Heavy-chain mutations in an antibody Fv against a Methanothrix PqqD family protein

The antibody covers a surface of the target made of a short strand, neighbouring loops and parts of several helices, where aromatic and aliphatic side chains lie among acidic ones. The target is a PqqD family protein from Methanothrix, possibly a single domain of it. All structures and outcomes described here come from computation, not from measurement.

Target sequence: MDTKETIHKCSNIKRRDTGSHLILFSLDTGMLLEFNFTAKFIWDICDGRTVEDIQALYAQEFEIGMDDAKSDVEDIIQILKTKGYVS

Starting Fv: VH: QVHLQQSGAELLRPGTSVKMSCKASGYSFIRYNMGWTKQRPGHGLEWIGDIIPYNGDTNYNEKFKGKATLTADKSSSTAYMQFSSLTSEDSAIYYCARIHPKFYIIPVYDYWGQGTSVTVSS VL: DIILTQDELSNPVTSGESVSISCRSSKSAPSYGGYTSLNWFLQRPGQSPQLLIYLASKRFSGVSDRFSGSGSGTDFTLEISRVKAEDVGVYYCQQTLGGLSTFGGGTKLEIK

Modelled complex:
């Protein structure tokens, strides 16, 4: 994944916060996805940021090294892209 | 290396309370969740609940609501479970287990503590 | 609520044999990105549980390739090839749905 790529949230995504989880519903596809608290953090900060910036914010928030942050962020961003929630 | 060190065995009287601990090391405590299970002698594993140390949010098995209280102290990387109004049915081994964040919709209990034995004498 | 049913093994296993342990869920396991919520644990006598297989089929770090998991939907299998004395213990499956976790009743593996 290109870490200088800027992430943009797709339109027509409804968000429901259940406290510990994030539920995203695509009005275009009817697809519903449920994410844990780390994925929720990424979703809440990703719009208009590069993957590299998202990784740095994630590493700071969860007090981990950049290698671990890179792994977590790339996995979540890849799923969000594949499922049509970000571009 | 990931390690979960649980507090020592407890011998308690009915009607009292106990607070047991699970100290985490070798990883970022706030990046992971912590789950708790009960195992009575000769029985299987029973899920009690879990906690998100990052924000303190908890999730309980309905059977243990009002009985178990889960807390976490970020500064000491320690999770706690308190049981109230002890009875002989609470005699069991209690385990903490780390829940991996990488499987963000499907929790995976990857590392377990050694267990805390609780005996409630009647 | 999810109920996970594990069958008993009918006989002790001969060392070096292969064995299959079943787990059936009362509800179809949720999936996300192709992942299935089903984990397998071994609890050796006097020890805490240890993770063997996660997401139905993935081996945890350091787990022997003699262990493999398979299945989807409601039916899951743990296979153990060339069973050794160190494999003795109770095997549990575990599933989480809607934030609520459930363990199977356990399957005891004994060697004759």
């Amino acid at each position: 994944m290109d870490t200088k790529e800027t992430i943009h949230k797709c339109s027509n995504i409804k968000r429901r916060d259940t406290g510990s989880h994030l539920i995203l519903f695509s009005l275009d596809t009817g697809m519903l996805l449920e994410f844990n608290f780390t994925a929720k953090f990424i979703w809440d900060i990703c719009d208009g940021r590069t993957v590299e910036d998202i990784q740095a914010l994630y590493a700071q928030e969860f007090e981990i090294g950049m290698d671990d942050a890179k792994s977590d962020v790339e996995d979540i961003i890849q799923i969000l892209k594949t499922k049509g929630y970000v571009s | 290396q990931v390690h979960l060190q649980q507090s020592g065995a407890e011998l308690l009287r009915p009607g009292t309370s106990v607070k047991m601990s699970c100290k985490a090391s070798g990883y970022s405590f706030i990046r992971y969740n912590m789950g708790w299970t009960k195992q009575r002698p000769g029985h299987g594993l029973e899920w009690i609940g879990d906690i998100i140390p990052y924000n303190g949010d908890t999730n309980y098995n309905e059977k243990f609501k009002g009985k178990a209280t889960l807390t976490a102290d970020k500064s000491s990387s320690t999770a706690y479970m308190q049981f109230s109004s002890l009875t002989s049915e609470d005699s069991a081994i209690y385990y903490c287990a780390r829940i991996h964040p990488k499987f963000y919709i499907i929790p995976v209990y990857d590392y377990w503590g050694q267990g805390t034995s609780v005996t409630v004498s009647s | 609520d999810i109920i996970l049913t594990q069958d008993e093994l009918s006989n002790p296993v001969t060392s070096g044999e292969s064995v299959s342990i079943s787990c059936r869920s009362s509800k179809s396991a949720p999936s996300y990105g192709g992942y299935t919520s089903l984990n397998w644990f071994l609890q050796r006598p006097g020890q805490s549980p240890q993770l063997l297989i996660y997401l139905a089929s993935k081996r945890f770090s350091g787990v022997s390739d003699r262990f493999s998991g398979s299945g989807s939907g409601t039916d899951f299998t743990l296979e153990i090839s060339r069973v050794k004395a160190e494999d003795v213990g109770v095997y549990y499956c575990q599933q989480t749905l809607g934030g609520l976790s459930t363990f199977g009743g356990g399957t005891k593996l004994e060697i004759k």

Residues are numbered sequentially along each chain, not by an antibody scheme. Each mutant is made from, and compared with, the best design so far, called the template.

1. Heavy-chain Ile30→Met changes a CDR-H1 residue that rests against target Phe62 and Glu63. The mutant is predicted to bind worse. Methionine only grazes these residues and target Phe37 and Glu61, perhaps because its flexible chain sits less snugly than branched isoleucine.

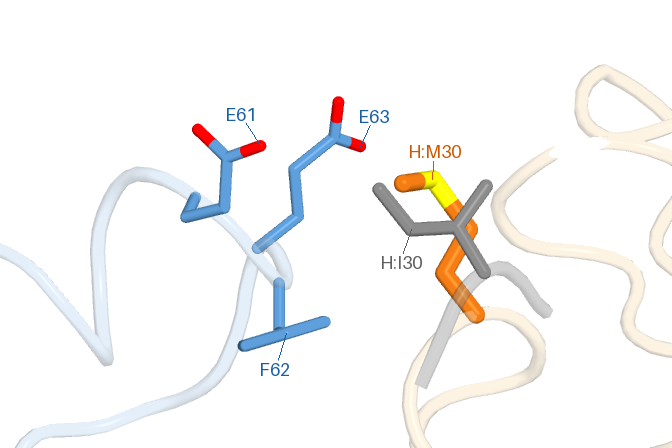
Ile30→Met near target Glu61, Phe62 and Glu63, with the old side chain gray, the new one orange and target residues blue. In every panel, a dashed line is a polar contact in that particular model; the text follows the consensus of the predictions, so the two can differ.

2. Heavy-chain Ile30→Asn + Pro101→Leu + Tyr104→Lys pairs the same position with two in CDR-H3. Pro101 and Tyr104 hydrogen-bond through their backbones to target Asn36, and Tyr104 lies against target Phe35 and Ile79. The predicted effect is strongly negative, and the complex cannot be modelled reliably. Polar groups replacing two hydrophobic contacts may be responsible, although the mutations are not separated.

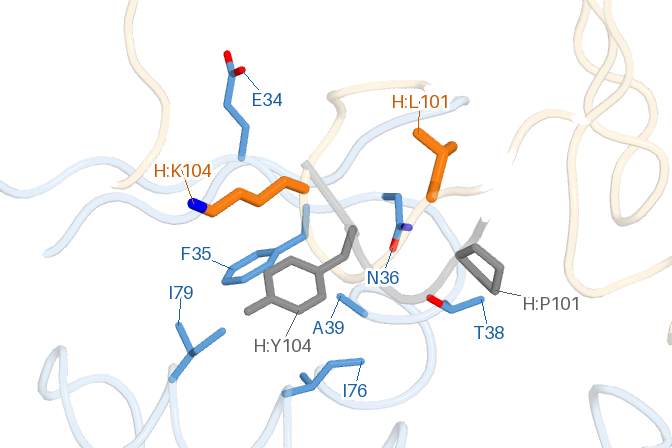
Tyr104→Lys and Pro101→Leu near target Phe35, Asn36 and Ile79.

3. Heavy-chain Ile30→Leu puts an isomer in place of the residue touching target Phe62 and Glu63. This mutant underperforms in silico. Leucine meets both only lightly, although light-chain Tyr32 gains contact with target Leu32. Shape seems to matter here as well as hydrophobicity.

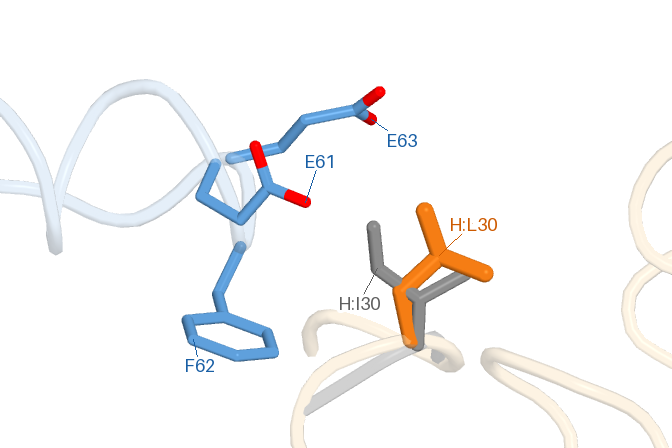
Ile30→Leu beside target Glu61, Phe62 and Glu63.

4. Heavy-chain Tyr32→Arg replaces a CDR-H1 ring that just brushes target Phe37. The mutant is less likely to bind, by the model, and has no dependable docked position. So slight an original contact does not explain the loss.

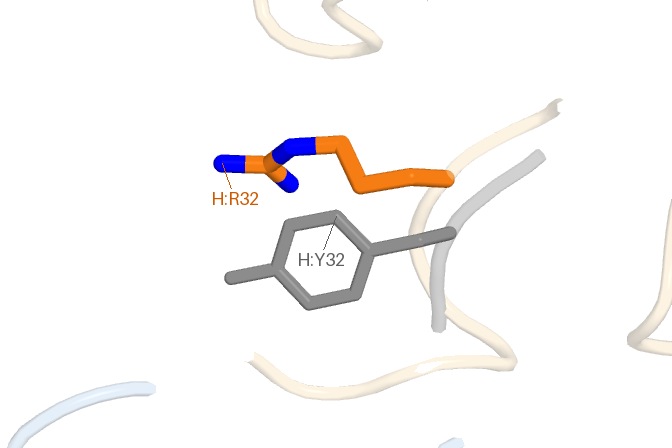
Tyr32→Arg, with no target residue close enough to be drawn.

5. Heavy-chain Ile30→Ser shortens the side chain facing target Phe62 and Glu63. Binding is predicted to be much weaker, with no trustworthy arrangement of the complex. Serine is probably too small and polar to cover the phenylalanine ring.

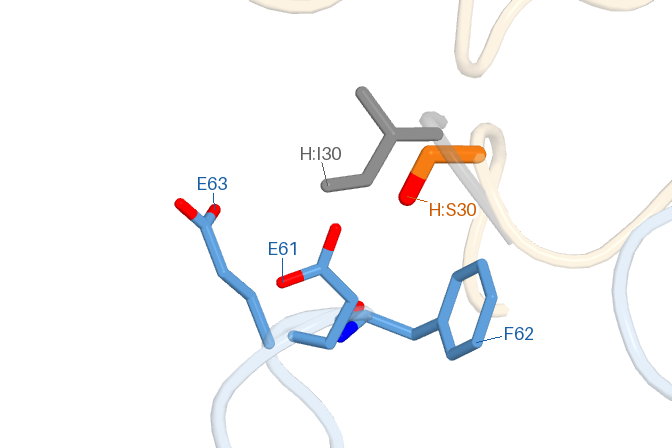
Ile30→Ser with target Glu61, Phe62 and Glu63.

6. Heavy-chain Phe103→Lys alters a CDR-H3 residue that has no persistent target contact. The mutant is predicted to bind better and becomes the template. Lysine forms a salt bridge with target Asp75, while heavy-chain Arg31 gains contacts with target Thr38 and Phe62 and a hydrogen bond to target Tyr58. A positive charge plausibly suits this acidic helix better than an idle ring.

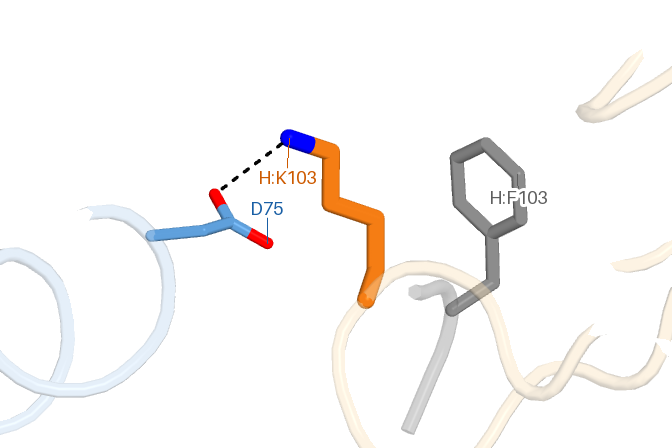
Phe103→Lys and target Asp75.

7. Heavy-chain Arg31→Lys + Asp57→Tyr + Ile105→Tyr spans all three heavy-chain CDRs. Besides its newly gained contacts, Arg31 touches target Ile64 and pairs with target Asp72; Asp57 meets target Ser20, and Ile105 meets target Glu34 and Phe35. Predicted binding is about unchanged, so the template stays. Lys31 keeps the salt bridge but not the hydrogen bond, Tyr57 adds target Gly19, and Tyr105 adds target His21 and Asn36. Heavy-chain Tyr104 loses target Glu34, and gains and losses may cancel.

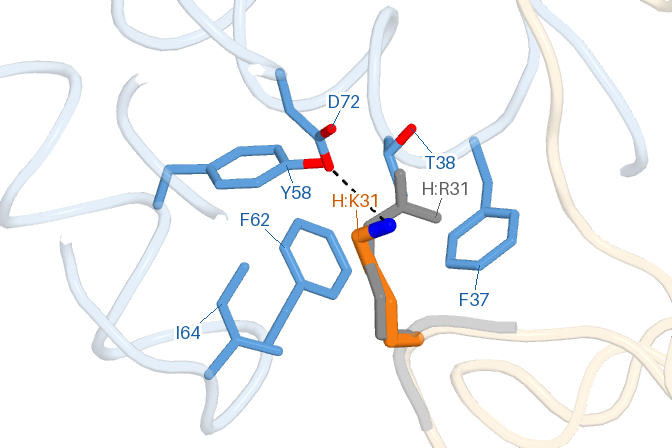
Arg31→Lys among target Thr38, Tyr58, Phe62, Ile64 and Asp72.

8. Heavy-chain Ile105→Tyr is now made alone, at the residue lying on target Glu34 and Phe35. The predicted effect is negative. Of these, tyrosine keeps only Glu34, and heavy-chain Tyr104 loses target Glu34 and one backbone hydrogen bond to target Asn36, though heavy-chain Pro101 gains target Phe37. The ring's fit appears to depend on the surrounding residues.

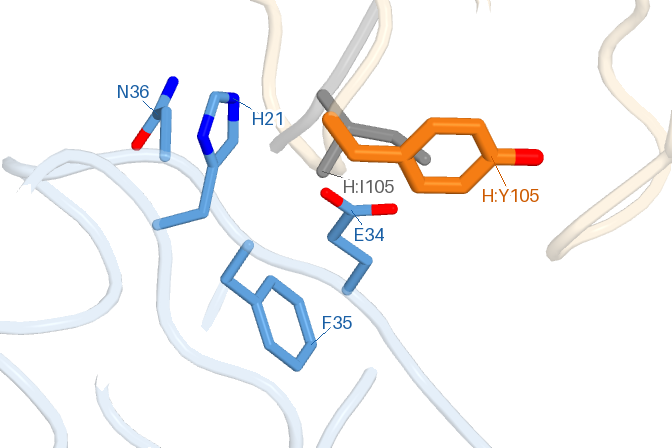
Ile105→Tyr near target His21, Glu34, Phe35 and Asn36.

9. Heavy-chain Tyr104→Leu removes a ring that contacts target Glu34, Phe35 and Ile79, at a position whose backbone bonds to target Asn36. The mutant performs about equally in silico and is not retained. Leucine preserves the backbone bonds and trades Glu34 for target Leu33, suggesting that an aliphatic group serves this hydrophobic patch adequately.

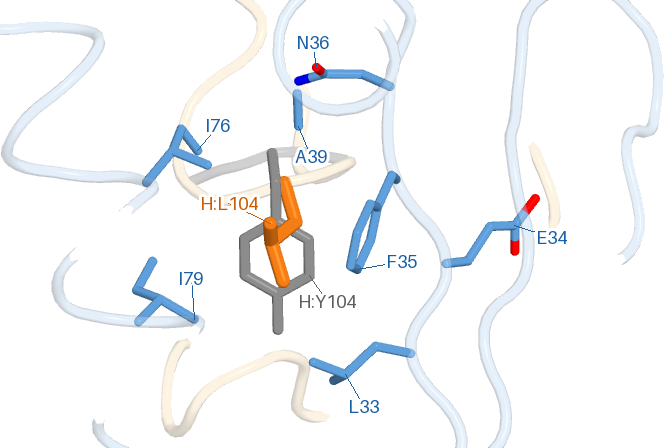
Tyr104→Leu with target Leu33, Phe35, Asn36 and Ile79.

10. Heavy-chain Tyr54→Glu + Tyr104→Glu + Ile105→Thr changes both CDR-H3 residues along the target strand, plus a CDR-H2 tyrosine that lies against target Phe37, Glu61 and Phe62 and hydrogen-bonds to Glu61. The mutant is far less likely to bind, by the model, which finds no reliable placement. Losing hydrophobic surface while bringing carboxylates to an acidic target is a likely cause.

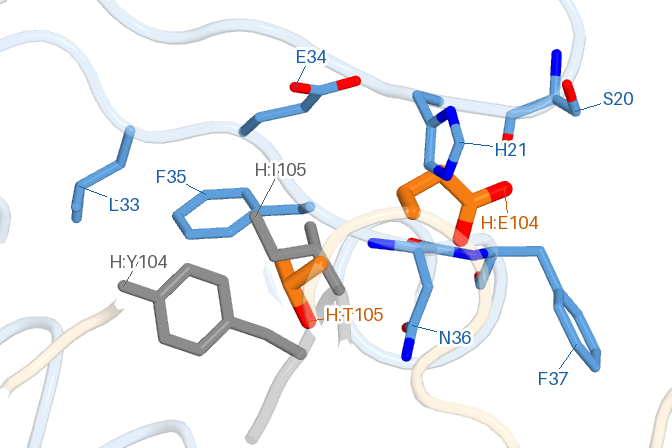
Tyr104→Glu and Ile105→Thr, laid onto the template's pose, near target Glu34, Phe35 and Asn36.

11. Heavy-chain Ser28→Lys + Asn33→Gly + Tyr104→Phe affects a serine hydrogen-bonded to the backbone of target Phe62 and Glu63, an asparagine skimming target Phe37, and the ring on target Phe35. The mutant underperforms by a wide margin in silico. The antibody shifts: Lys28 touches target Ile64 instead, Phe104 bonds to the backbone of target Phe35 rather than Asn36, and heavy-chain Arg31 loses target Thr38, Tyr58 and Phe62. This displacement may account for the loss, but cannot be assigned to one mutation.

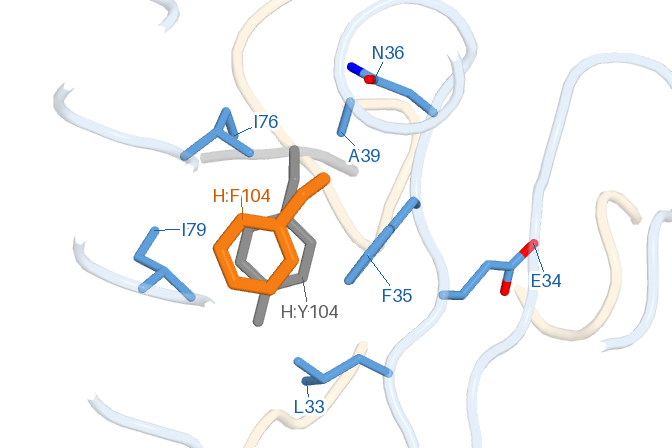
Tyr104→Phe with target Phe35, Asn36, Ile76 and Ile79.

12. Heavy-chain Ile30→Leu + Tyr32→Glu + Asn33→Tyr remodels CDR-H1, where Ile30 contacts target Phe62 and Glu63 and the other two scarcely reach target Phe37. The predicted effect is positive, and this mutant becomes the template. Tyr33 settles on Phe37 and hydrogen-bonds to target His21; Leu30 keeps only Glu63, and Glu32 remains peripheral. Heavy-chain Tyr104 and Ile105 gain target Ile76 and His21, respectively, while heavy-chain Arg31 loses target Thr38, Tyr58 and Phe62. The new aromatic contact is a plausible contributor, though it is not tested alone.

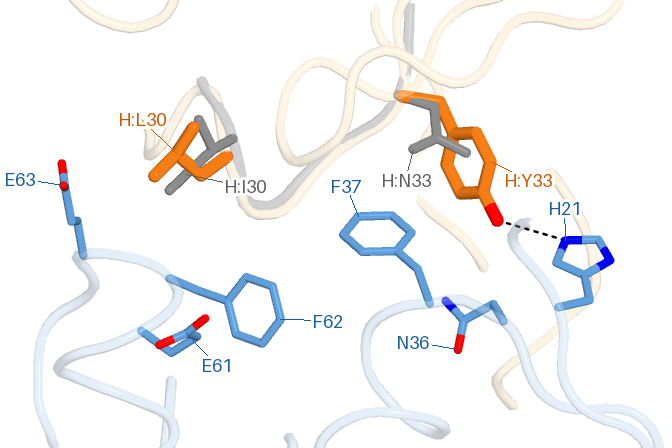
Ile30→Leu and Asn33→Tyr near target His21, Phe37, Phe62 and Glu63.

13. Heavy-chain Ser28→Asp + Leu30→Phe + Ile52→Leu replaces residues that meet, respectively, the backbone of target Phe62, target Glu63 and target Phe37. The mutant is predicted to bind much more weakly, and its position on the target is uncertain. Repulsion between Asp28 and the nearby target glutamates could contribute, as could poorer fit at either hydrophobic position.

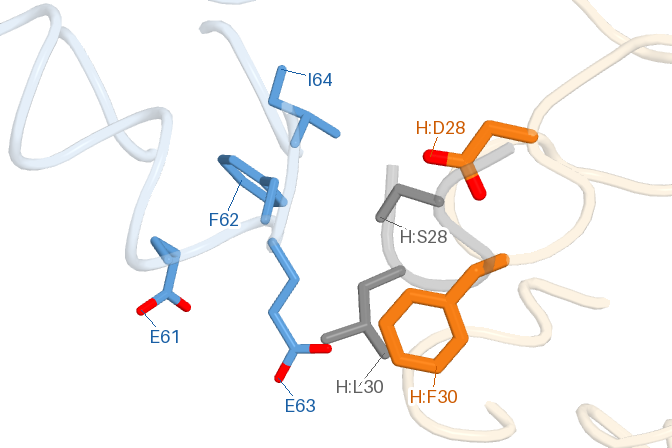
Leu30→Phe and Ser28→Asp beside target Glu61, Phe62, Glu63 and Ile64.

14. Heavy-chain Asp57→Tyr + Tyr104→Leu + Ile105→Tyr combines mutations seen earlier. Here Asp57 touches target Ser20, Tyr104 touches target Ala39 and Ile76 and bonds to the target Asn36 backbone, and Ile105 contacts target His21 and Glu34 through Asn36. The mutant outperforms the template in silico and replaces it. Tyr57 covers target Gly19 and Ser20 and hydrogen-bonds to the target Thr18 backbone. Leu104 lies on target Leu33 and Phe35, and Tyr105 pairs backbones with Glu34. Heavy-chain Arg31 regains target Tyr58 and Phe62 and a salt bridge to target Asp68, though heavy-chain Ser28 and Tyr33 each lose a hydrogen bond. The smaller Leu104 may leave room for Tyr105, but the earlier CDR-H1 changes could also matter.

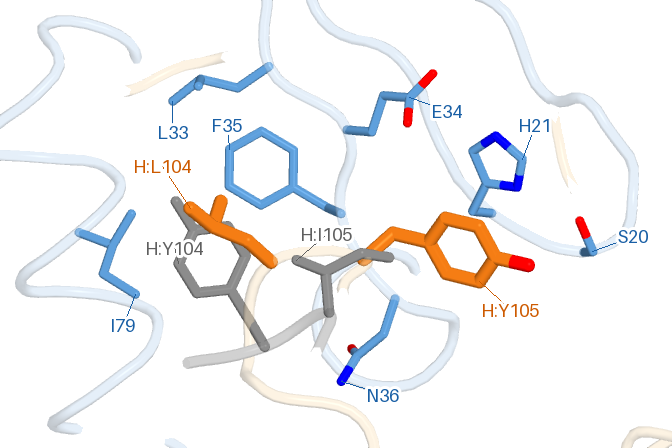
Tyr104→Leu and Ile105→Tyr along target His21, Leu33, Glu34 and Phe35.

15. Heavy-chain Ser28→Arg + Ile52→Ser + Tyr105→Phe changes a serine now at the fringe of target Phe62 and Ile64, an isoleucine on target Ser20 and Phe37, and the ring on target His21, Glu34 and Phe35. The model rates binding as far less likely. Phe105 preserves the ring's contacts, but Ser52 loses Ser20, Arg28 hardly engages, and heavy-chain Leu30 and Arg31 both lose contacts. New polar bonds elsewhere apparently fail to make up for the looser packing.

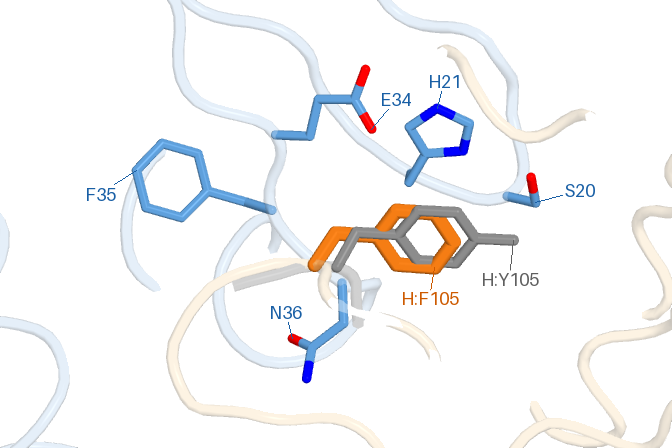
Tyr105→Phe with target His21, Glu34, Phe35 and Asn36.

16. Heavy-chain Ile52→Val + Tyr57→His + Leu104→Pro alters two residues facing the target loop around Ser20 and the leucine on target Leu33 and Phe35. Weaker binding is predicted. Val52 keeps its partners, His57 lacks the bond to target Thr18, and Pro104 leaves Leu33 and Phe35 to brush target Asn36 and Ile79. Heavy-chain Arg31 loses target Tyr58, Phe62 and Asp68. Proline, rigid and lacking an amide hydrogen, may fit poorly beside a strand.

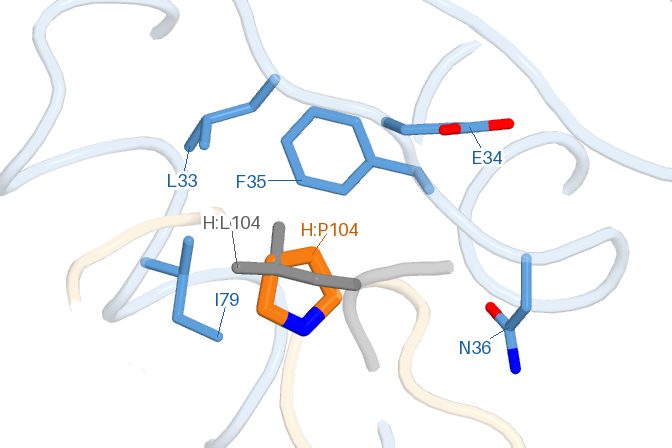
Leu104→Pro near target Leu33, Phe35, Asn36 and Ile79.

17. Heavy-chain Tyr105→Arg replaces the residue that spans target His21, Glu34 and Phe35 and pairs with the Glu34 backbone. This mutant is predicted to bind worse. Arginine retains only a contact with Glu34, with neither backbone pairing nor a salt bridge, and heavy-chain Arg31 loses the same three partners. Broad packing seems more useful here than opposite charge.

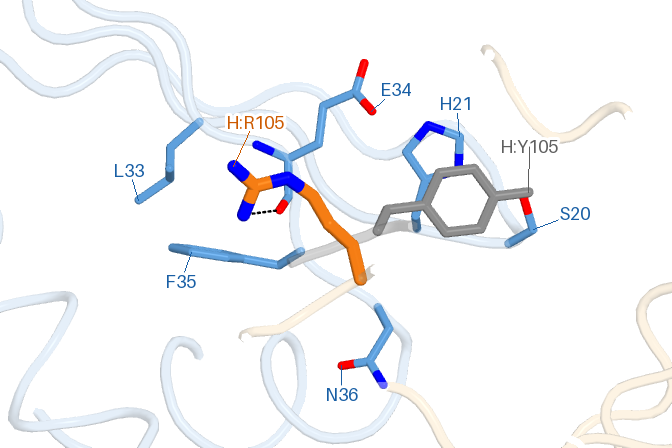
Tyr105→Arg beside target His21, Glu34 and Phe35.

18. Heavy-chain Leu30→Trp + Arg31→Val + Lys103→Gln changes the leucine on target Phe62 and Glu63 and two basic residues. Arg31 forms salt bridges with target Asp68 and Asp72, and Lys103 with Asp72 while lying along target Asp75, Ile76 and Ile79. The mutant underperforms in silico. Trp30 adds a hydrogen bond to the Phe62 backbone, but Val31 touches only Phe62, and Gln103 loses Asp72 and Ile79. The missing salt bridges are the likeliest explanation.

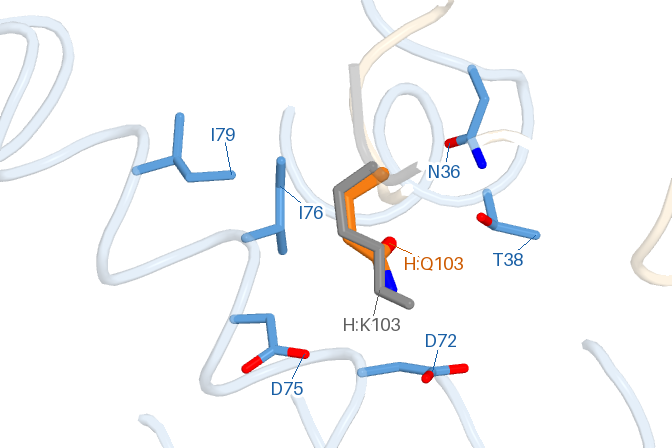
Lys103→Gln with target Asn36, Asp72, Asp75, Ile76 and Ile79.

The best design is mutant 14, which carries heavy-chain Ile30→Leu + Tyr32→Glu + Asn33→Tyr + Asp57→Tyr + Phe103→Lys + Tyr104→Leu + Ile105→Tyr. It is predicted to bind far better than the starting Fv, and its interface is modelled with confidence.

Final Fv: VH: QVHLQQSGAELLRPGTSVKMSCKASGYSFLREYMGWTKQRPGHGLEWIGDIIPYNGYTNYNEKFKGKATLTADKSSSTAYMQFSSLTSEDSAIYYCARIHPKKLYIPVYDYWGQGTSVTVSS VL: DIILTQDELSNPVTSGESVSISCRSSKSAPSYGGYTSLNWFLQRPGQSPQLLIYLASKRFSGVSDRFSGSGSGTDFTLEISRVKAEDVGVYYCQQTLGGLSTFGGGTKLEIK

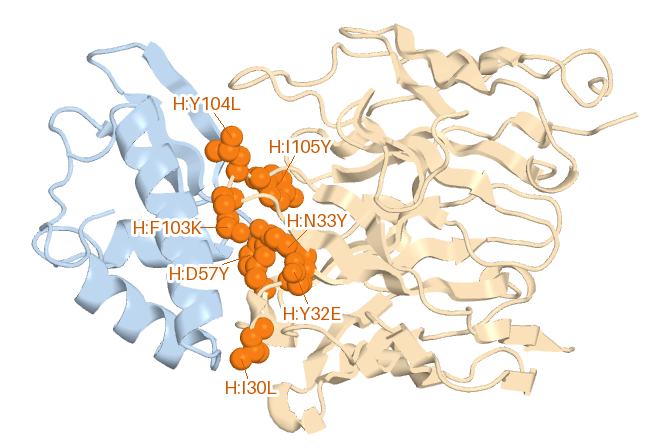
The final complex, with the target pale blue, the binder pale orange and side chains that differ from the start as orange spheres.

The predictions favor basic side chains at heavy-chain positions 31 and 103, facing target Asp68, Asp72 and Asp75; Lys103 is the only gain traced to a single mutation. They also favor hydrophobic cover for target Phe37 and Phe62, supplied by heavy-chain Leu30, Tyr33, Ile52 and Tyr54, with Tyr57 over the loop at target Gly19 and Ser20. Along the target strand, the preferred arrangement has heavy-chain Leu104 and Tyr105 against Leu33 through Phe35, with CDR-H3 backbone bonds to target Glu34 and Asn36. Context matters, since Leu30 and Tyr105 are each unfavorable when introduced alone.

The predictions argue against serine or methionine at heavy-chain position 30 and arginine at 32 or 105. Less certainly, because the evidence comes from combined mutations, they disfavor charge at 28, 54 or 104, proline at 104, replacing Ile52, and removing both positive charges at 31 and 103.